User: What is the target, and where does the binder sit?

Reply: It is a bacterial transcriptional repressor, and the site is a patch of helices with neighboring loops and a strand. All structures and outcomes here are computed predictions, untested by experiment.

User: The target sequence is: MKRKTQQRQAIQSVLGKAMGPLTIPEIHREALRYSPGLGIATVYRTVRDMLEQCAILQIGIPGEIPRYEDAHRSHHHFFQCRVCSRVFEVHECPTDLHRLVPEGFELEDHEVFLFGRCKDCRGVPADMHPAKPAETIDM

The starting 77-residue minibinder is: MTREERLAERLARALERLIEADPALARDPRLRRRLYRIQGRLMERLVERFGGEENDDFLDEQHRRFERVMRRAAARQ

Modelled complex:
């Protein structure tokens, strides 16, 4: 009982302090600092419970496994570094998205995902990056 | 062990064999990201089918097994 409460608190703390949405392995790795011996199965189960309780949101980035963030972080737009794979929140919202909508089409919703190099990875030679902007899983 | 657990074990072994046949997969940052993505999808499928607490040891071992393989492959010269 008390152990499960401490494990949930560790996961909540990791998500509350993160600079952007995290995958389950990332949450697990960070949460071990607060709860040594924490199993990844517990992280999966805790995240599922937190989703059902609307305490966190699931973020789907094309070509990536799911990421999660605290629901108190209101929305967003995301930037993924193609070098280190970290994902960062982008707090600015684009305007005039209606201009992108084909004539006669109705815009109901949007998500913005940006891709490039984060400040720590700027200067990595371009030949280390895939030429393609979108990821495709061959398997 | 159930049929589903045996299938998961076979898939884990296949991934291990792939990485062991070409350890460069574990050292290249782009290929490492793809391998972690594949393992992440496998784990999601396993949790979907084996999400009860009675299966925690099985799920944790699949994760630890993958991490060991990746560490061993990255350490090869």
């Amino acid at each position: 009982m008390k152990r499960k409460t401490q494990q949930r608190q560790a996961i909540q703390s990791v998500l509350g302090k993160a600079m952007g949405p995290l995958t389950i392995p990332e949450i697990h790795r960070e949460a071990l600092r607060y709860s040594p011996g924490l199993g990844i199965a517990t992280v999966y189960r805790t995240v599922r419970d937190m989703l059902e309780q609307c305490a966190i949101l699931q973020i789907g980035i094309p070509g990536e496994i799911p990421r999660y963030e605290d629901a108190h972080r209101s929305h967003h737009h995301f930037f993924q570094c193609r070098v280190c794979s970290r994902v960062f929140e982008v707090h600015e919202c684009p305007t005039d998205l209606h201009r992108l909508v084909p004539e006669g089409f109705e815009l109901e919703d949007h998500e913005v995902f940006l891709f490039g190099r984060c400040k720590d990875c700027r200067g990595v030679p371009a030949d280390m990056h895939p030429a393609k902007p979108a990821e495709t899983i061959d398997m | 062990m159930t049929r589903e657990e045996r299938l998961a074990e076979r898939l884990a072994r296949a991934l291990e064999r792939l990485i062991e046949a070409d350890p460069a997969l574990a050292r290249d940052p782009r290929l490492r990201r793809r391998l972690y993505r594949i393992q992440g999808r496998l784990m999601e499928r396993l949790v979907e089918r084996f999400g009860g607490e009675e299966n925690d040891d099985f799920l944790d071992e699949q994760h630890r097994r993958f991490e060991r393989v990746m560490r061993r492959a990255a350490a090869r010269q």

Mutated positions are the binder's, and the residues they touch are the target's. Would G to M at position 51 with H to N at position 63 be a step backward? G51 grazes R45, and H63 packs against I40.

Reply: Yes, predicted binding worsens. M51 makes a backbone hydrogen bond to R45 and N63 still meets I40, so the contacts don't explain the loss.

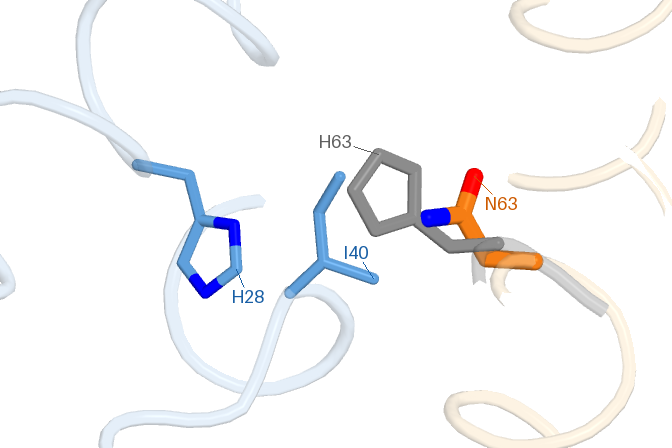
H to N at position 63 near target H28 and I40, with the old side chain gray, the new one orange and target residues blue. Dashes in these pictures mark polar contacts in a single prediction; the text goes by what most predictions agree on, which may be fewer bonds.

User: Should we avoid combining L to E at position 7, L to Q at 42, D to A at 56 and E to R at 61? Only D56 has steady contacts, touching A41 and forming a salt bridge with R45.

Reply: Yes, predicted binding drops. The binder shifts, and A56 only brushes A41. The lost salt bridge may matter, as may making two leucines polar.

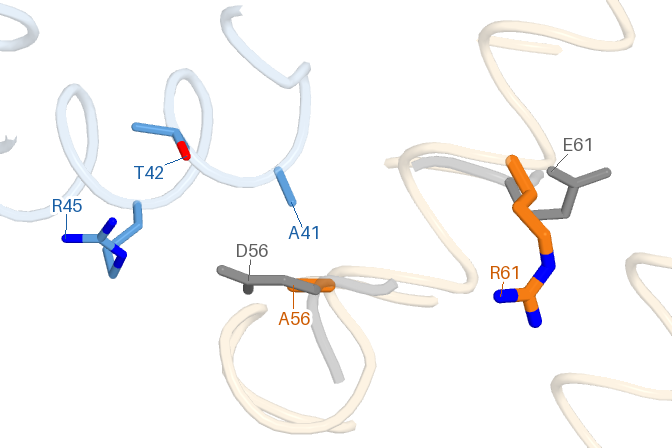
D to A at position 56 and E to R at 61, with target A41, T42 and R45.

User: Do E to V at position 44 and E to Y at 53 make the binder stickier? E44 skims Y44 and P66, while E53 pairs with K4 and lies against R45.

Reply: No, it is predicted to be far less sticky, with no reliable placement on the target. Removing an acid beside two positive residues might contribute.

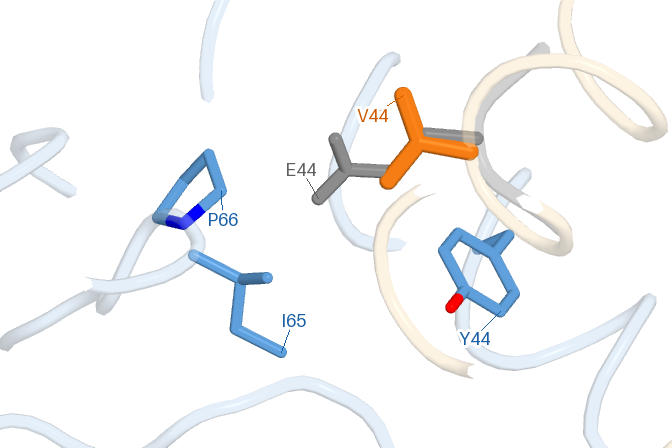
E to V at position 44, with target Y44, I65 and P66.

User: If those same glutamates changed by E to W at position 44 and E to D at 53, would binding suffer?

Reply: No, predicted binding improves, making this variant the running best. The binder repositions, with W44 packing against Y44, V47 and R48 and hydrogen bonding to Y68, while D53 only grazes R45. Tryptophan's broad ring and NH plausibly suit this partly hydrophobic surface, though both mutations arrive together.

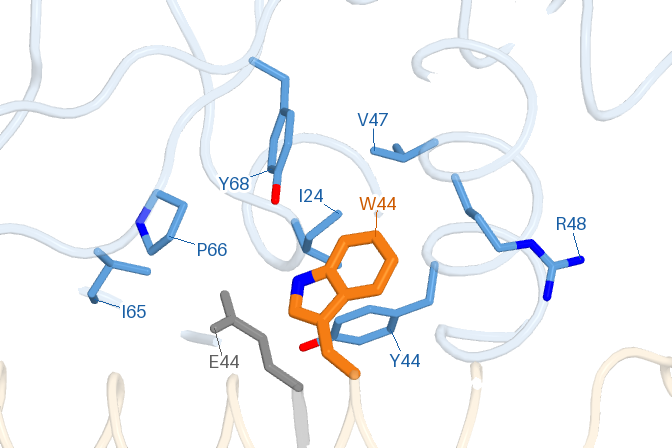
E to W at position 44, with target I24, Y44, V47, R48 and Y68.

User: Do R to Y at position 33, Y to W at 36, D to I at 53 and D to N at 60 strengthen or weaken that complex? R33 pairs with E64, Y36 brushes I65 and D53 brushes R45. D60 touches G39 and hydrogen bonds to the backbone of I40 and A41.

Reply: They weaken it greatly in the prediction. Y33 hydrogen bonds to E64, W36 has no steady partner, I53 touches R45 and N60 keeps the backbone bonds. With so much contact retained, the lost charges are possible culprits.

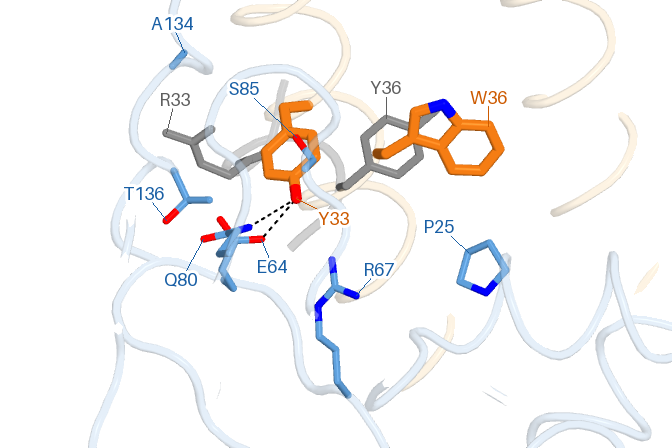
R to Y at position 33 and Y to W at 36, with target residues including P25, E64 and R67.

User: Will the target be bound less tightly after V to I at position 47 and H to W at 63? V47 rests on Y44 and R45, and H63 on I40.

Reply: No, more tightly by prediction, and this becomes the running best. I47 stays on Y44, W63 spans P25 and I40, and the binder's G52 gains a backbone hydrogen bond to R45. Both larger side chains probably bury more nonpolar surface.

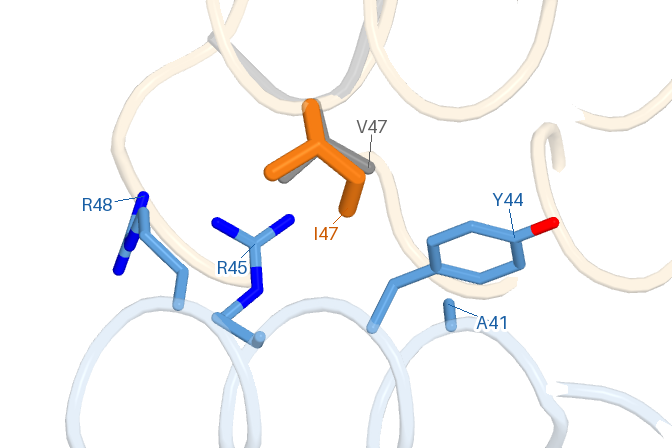
V to I at position 47, with target A41, Y44, R45 and R48.

User: Would W to E at position 44 with W to H at 63 be a step backward? W44 touches Y44, V47, R48 and Y68, and W63 covers P25 and I40.

Reply: Yes, modelled binding worsens. The binder moves, E44 keeps only Y44, and H63 keeps only I40. This suggests that at least one tryptophan matters.

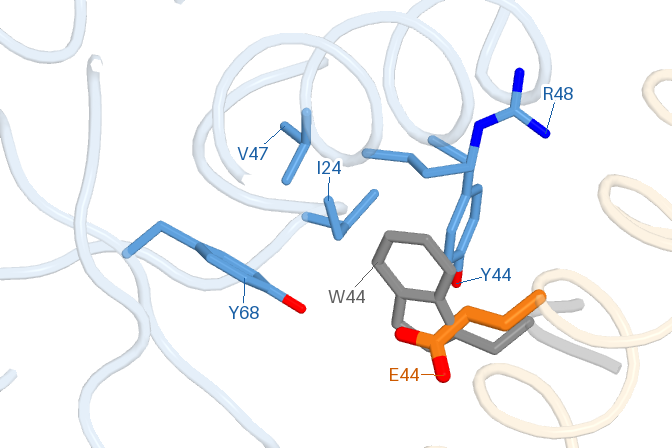
W to E at position 44, with target I24, Y44, V47, R48 and Y68.

User: Should D to S at position 28 with D to F at 56 be avoided? D28 has no steady partner, while D56 touches A41 and pairs with R45.

Reply: Yes, predicted binding drops sharply. F56 lies against A41, T42 and R45, and the binder's D53 picks up a salt bridge to R45, but its G52 loses the backbone bond there. A bulky ring seems a poor substitute for the acid, although position 28 could contribute.

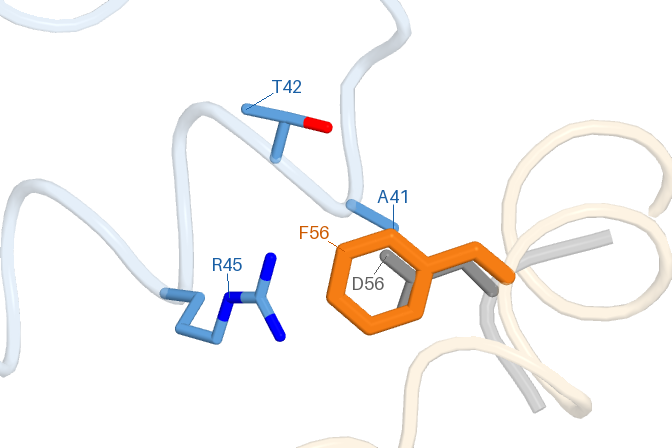
D to F at position 56, with target A41, T42 and R45.

User: Do R to L at position 41, M to L at 43, W to F at 44 and D to Y at 60 make it stickier? Binder R41 has no steady contact, M43 rests on Y44, W44 spans Y44, V47, R48 and Y68, and D60 holds the I40 and A41 backbone.

Reply: No, it is expected to be much less sticky, and no dependable pose emerges. Phenylalanine lacks tryptophan's hydrogen bond donor, and tyrosine may be too large to nestle against the backbone, but no single cause stands out.

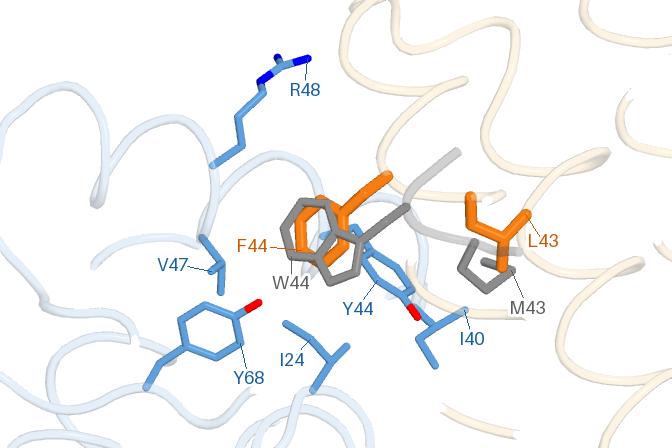
W to F at position 44 and M to L at 43, with target I40, Y44, V47, R48 and Y68.

User: With W to M at position 44 and D to N at 56, would binding suffer? W44 has those same four partners, and D56 touches A41 and pairs with R45.

Reply: Yes, it is predicted to suffer. In a shifted pose, M44 reaches only Y44, while N56 hydrogen bonds to T42 and R45. Flexible methionine and a neutral amide apparently cannot together replace the ring and the charge.

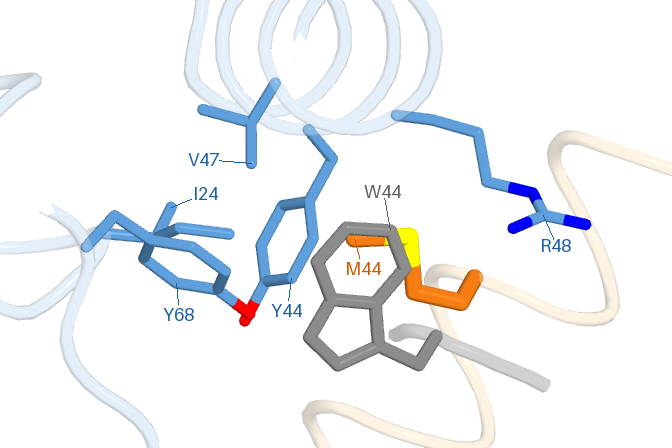
W to M at position 44, with target I24, Y44, V47, R48 and Y68.

User: Do G to D at position 40, W to E at 44, I to L at 47 and W to H at 63 strengthen or weaken the complex? G40 skims Y44, I47 rests on it, and the tryptophans cover the patches around Y44 and I40.

Reply: They weaken the modelled complex. The binder shifts, D40 hydrogen bonds to Y44, E44 pairs with R48, L47 touches Y44 and R45, and H63 meets only I40. The new polar contacts seem not to repay the lost aromatic packing.

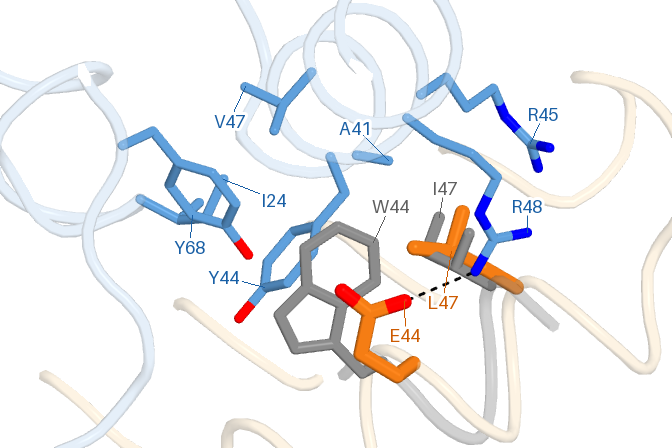
W to E at position 44 and I to L at 47, with target Y44, R45, V47, R48 and Y68.

User: Will the target be held less tightly after R to N at position 30, Y to A at 36, I to F at 47 and L to F at 59? R30 has no steady partner, Y36 packs against I65, I47 against Y44 and L59 against A41.

Reply: Yes, far less tightly by prediction. F47 spreads over Y44, R45 and R48, and F59 over I40, A41 and Y44, while A36 hardly reaches I65. Binder G52 loses its bond to R45 and binder D60 its contact with G39, so the rings may crowd the interface.

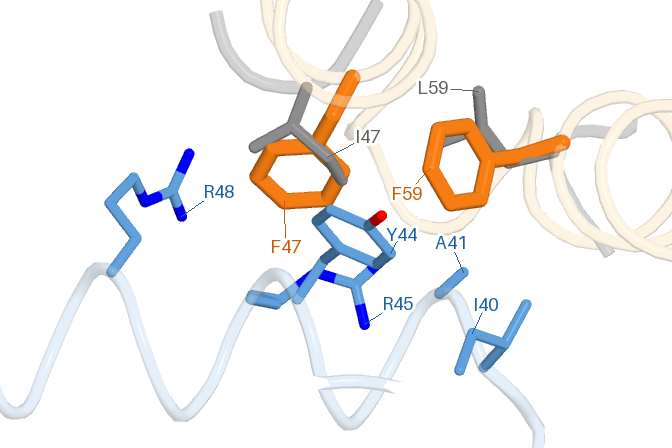
I to F at position 47 and L to F at 59, with target I40, A41, Y44, R45 and R48.

User: Would T to S at position 2, L to I at 11, R to T at 33 and F to I at 50 be a step backward? Only R33 has a steady contact, a salt bridge with E64.

Reply: No, a predicted step forward, giving a new running best. The pose shifts and T33 just brushes G63, E64 and I65, while the other three still have no steady partner. The salt bridge appears dispensable, but the contacts don't explain the gain.

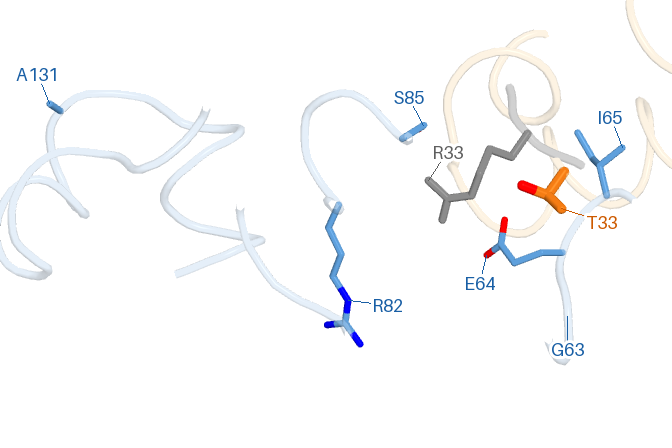
R to T at position 33, with target G63, E64 and I65.

User: Should we avoid combining M to I at position 43, I to A at 47, D to N at 53 and L to D at 59? M43 touches Y44, I47 touches Y44 and R48, D53 now pairs with K4, and L59 rests on A41.

Reply: Yes, predicted binding falls steeply, leaving no trustworthy pose. Shrinking position 47 and putting charge against A41 probably undermine the hydrophobic center.

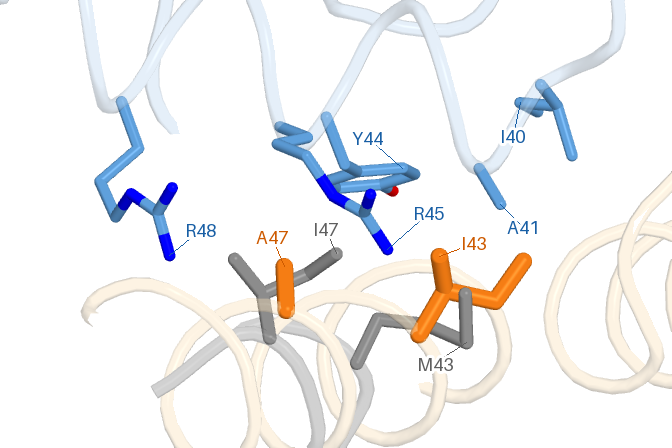
I to A at position 47 and M to I at 43, with target I40, A41, Y44, R45 and R48.

User: Do T to R at position 33 and I to F at 47 make it stickier? T33 skims G63, E64 and I65, and I47 lies on Y44 and R48.

Reply: No, far less sticky in the prediction. R33 only grazes S85, and F47 adds R45. As the binder shifts, its Y36 loses I65, its R37 loses packing on E64 and its W44 loses V47. Earlier running bests tolerate R33, so the bulky F47 is the likelier cause.

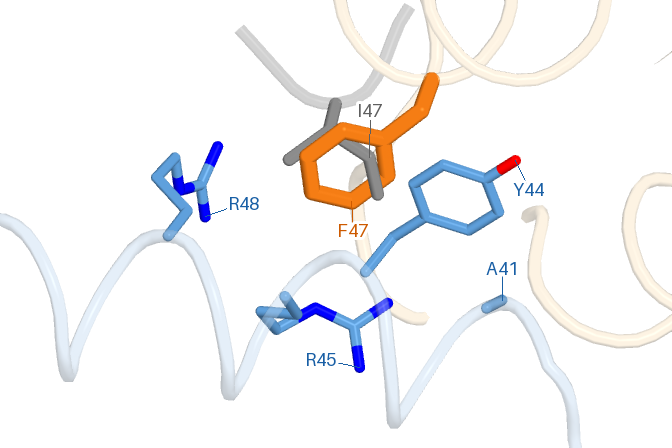
I to F at position 47, with target A41, Y44, R45 and R48.

User: With D to R at position 53 and D to E at 60, would binding suffer? D53 pairs with K4, and D60 touches G39 and bonds to the I40 and A41 backbone.

Reply: Yes, computed binding suffers. E60 preserves those bonds, but R53 brings positive charge near the target's R3 and R45, so repulsion is the likelier explanation.

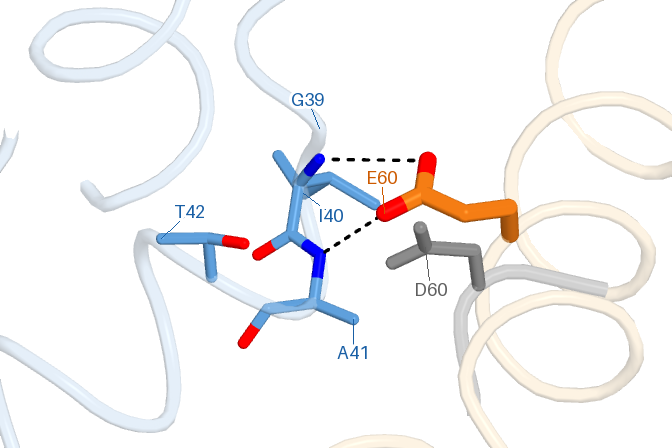
D to E at position 60, with target G39, I40, A41 and T42.

User: Which design is best overall?

Reply: The variant that introduces S2, I11, T33 and I50, carrying forward W44, I47, D53 and W63. It is predicted to bind far better than the start, with a confidently modelled interface.

Its sequence is: MSREERLAERIARALERLIEADPALARDPRLRTRLYRIQGRLMWRLIERIGGDENDDFLDEQWRRFERVMRRAAARQ

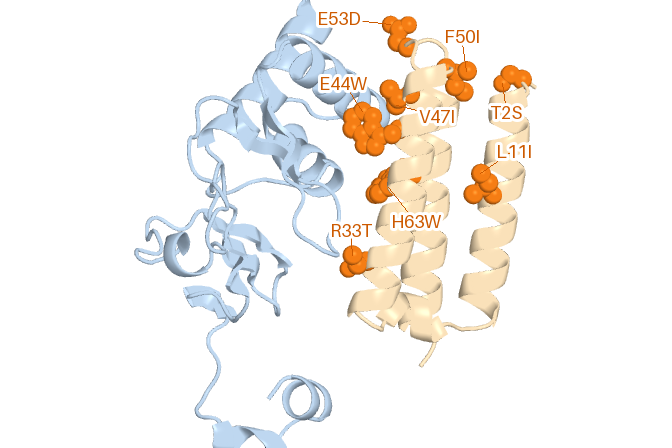
The final complex, with the target pale blue, the binder pale orange and side chains that differ from the start as orange spheres.

User: What does this target want from a binder?

Reply: The predictions favor a hydrophobic center with acids alongside. Tryptophan at binder position 44 covers target I24, Y44, V47 and R48 and hydrogen bonds to Y68, while tryptophan at 63 covers target P25 and I40. Medium-sized nonpolar side chains fill in, with binder M43 and I47 on target Y44 and binder L59 on target A41. At the edge, binder Y36 and R37 rest on target I65.

Aspartates are favored at 53 and 56, facing target K4 and R45, and at 60, holding the backbone of target I40 and A41. The predictions discourage smaller residues in place of the tryptophans, phenylalanine at 47 or 56, and charge at 59 or positive charge at 53. Since every variant combines mutations, these preferences remain inferences.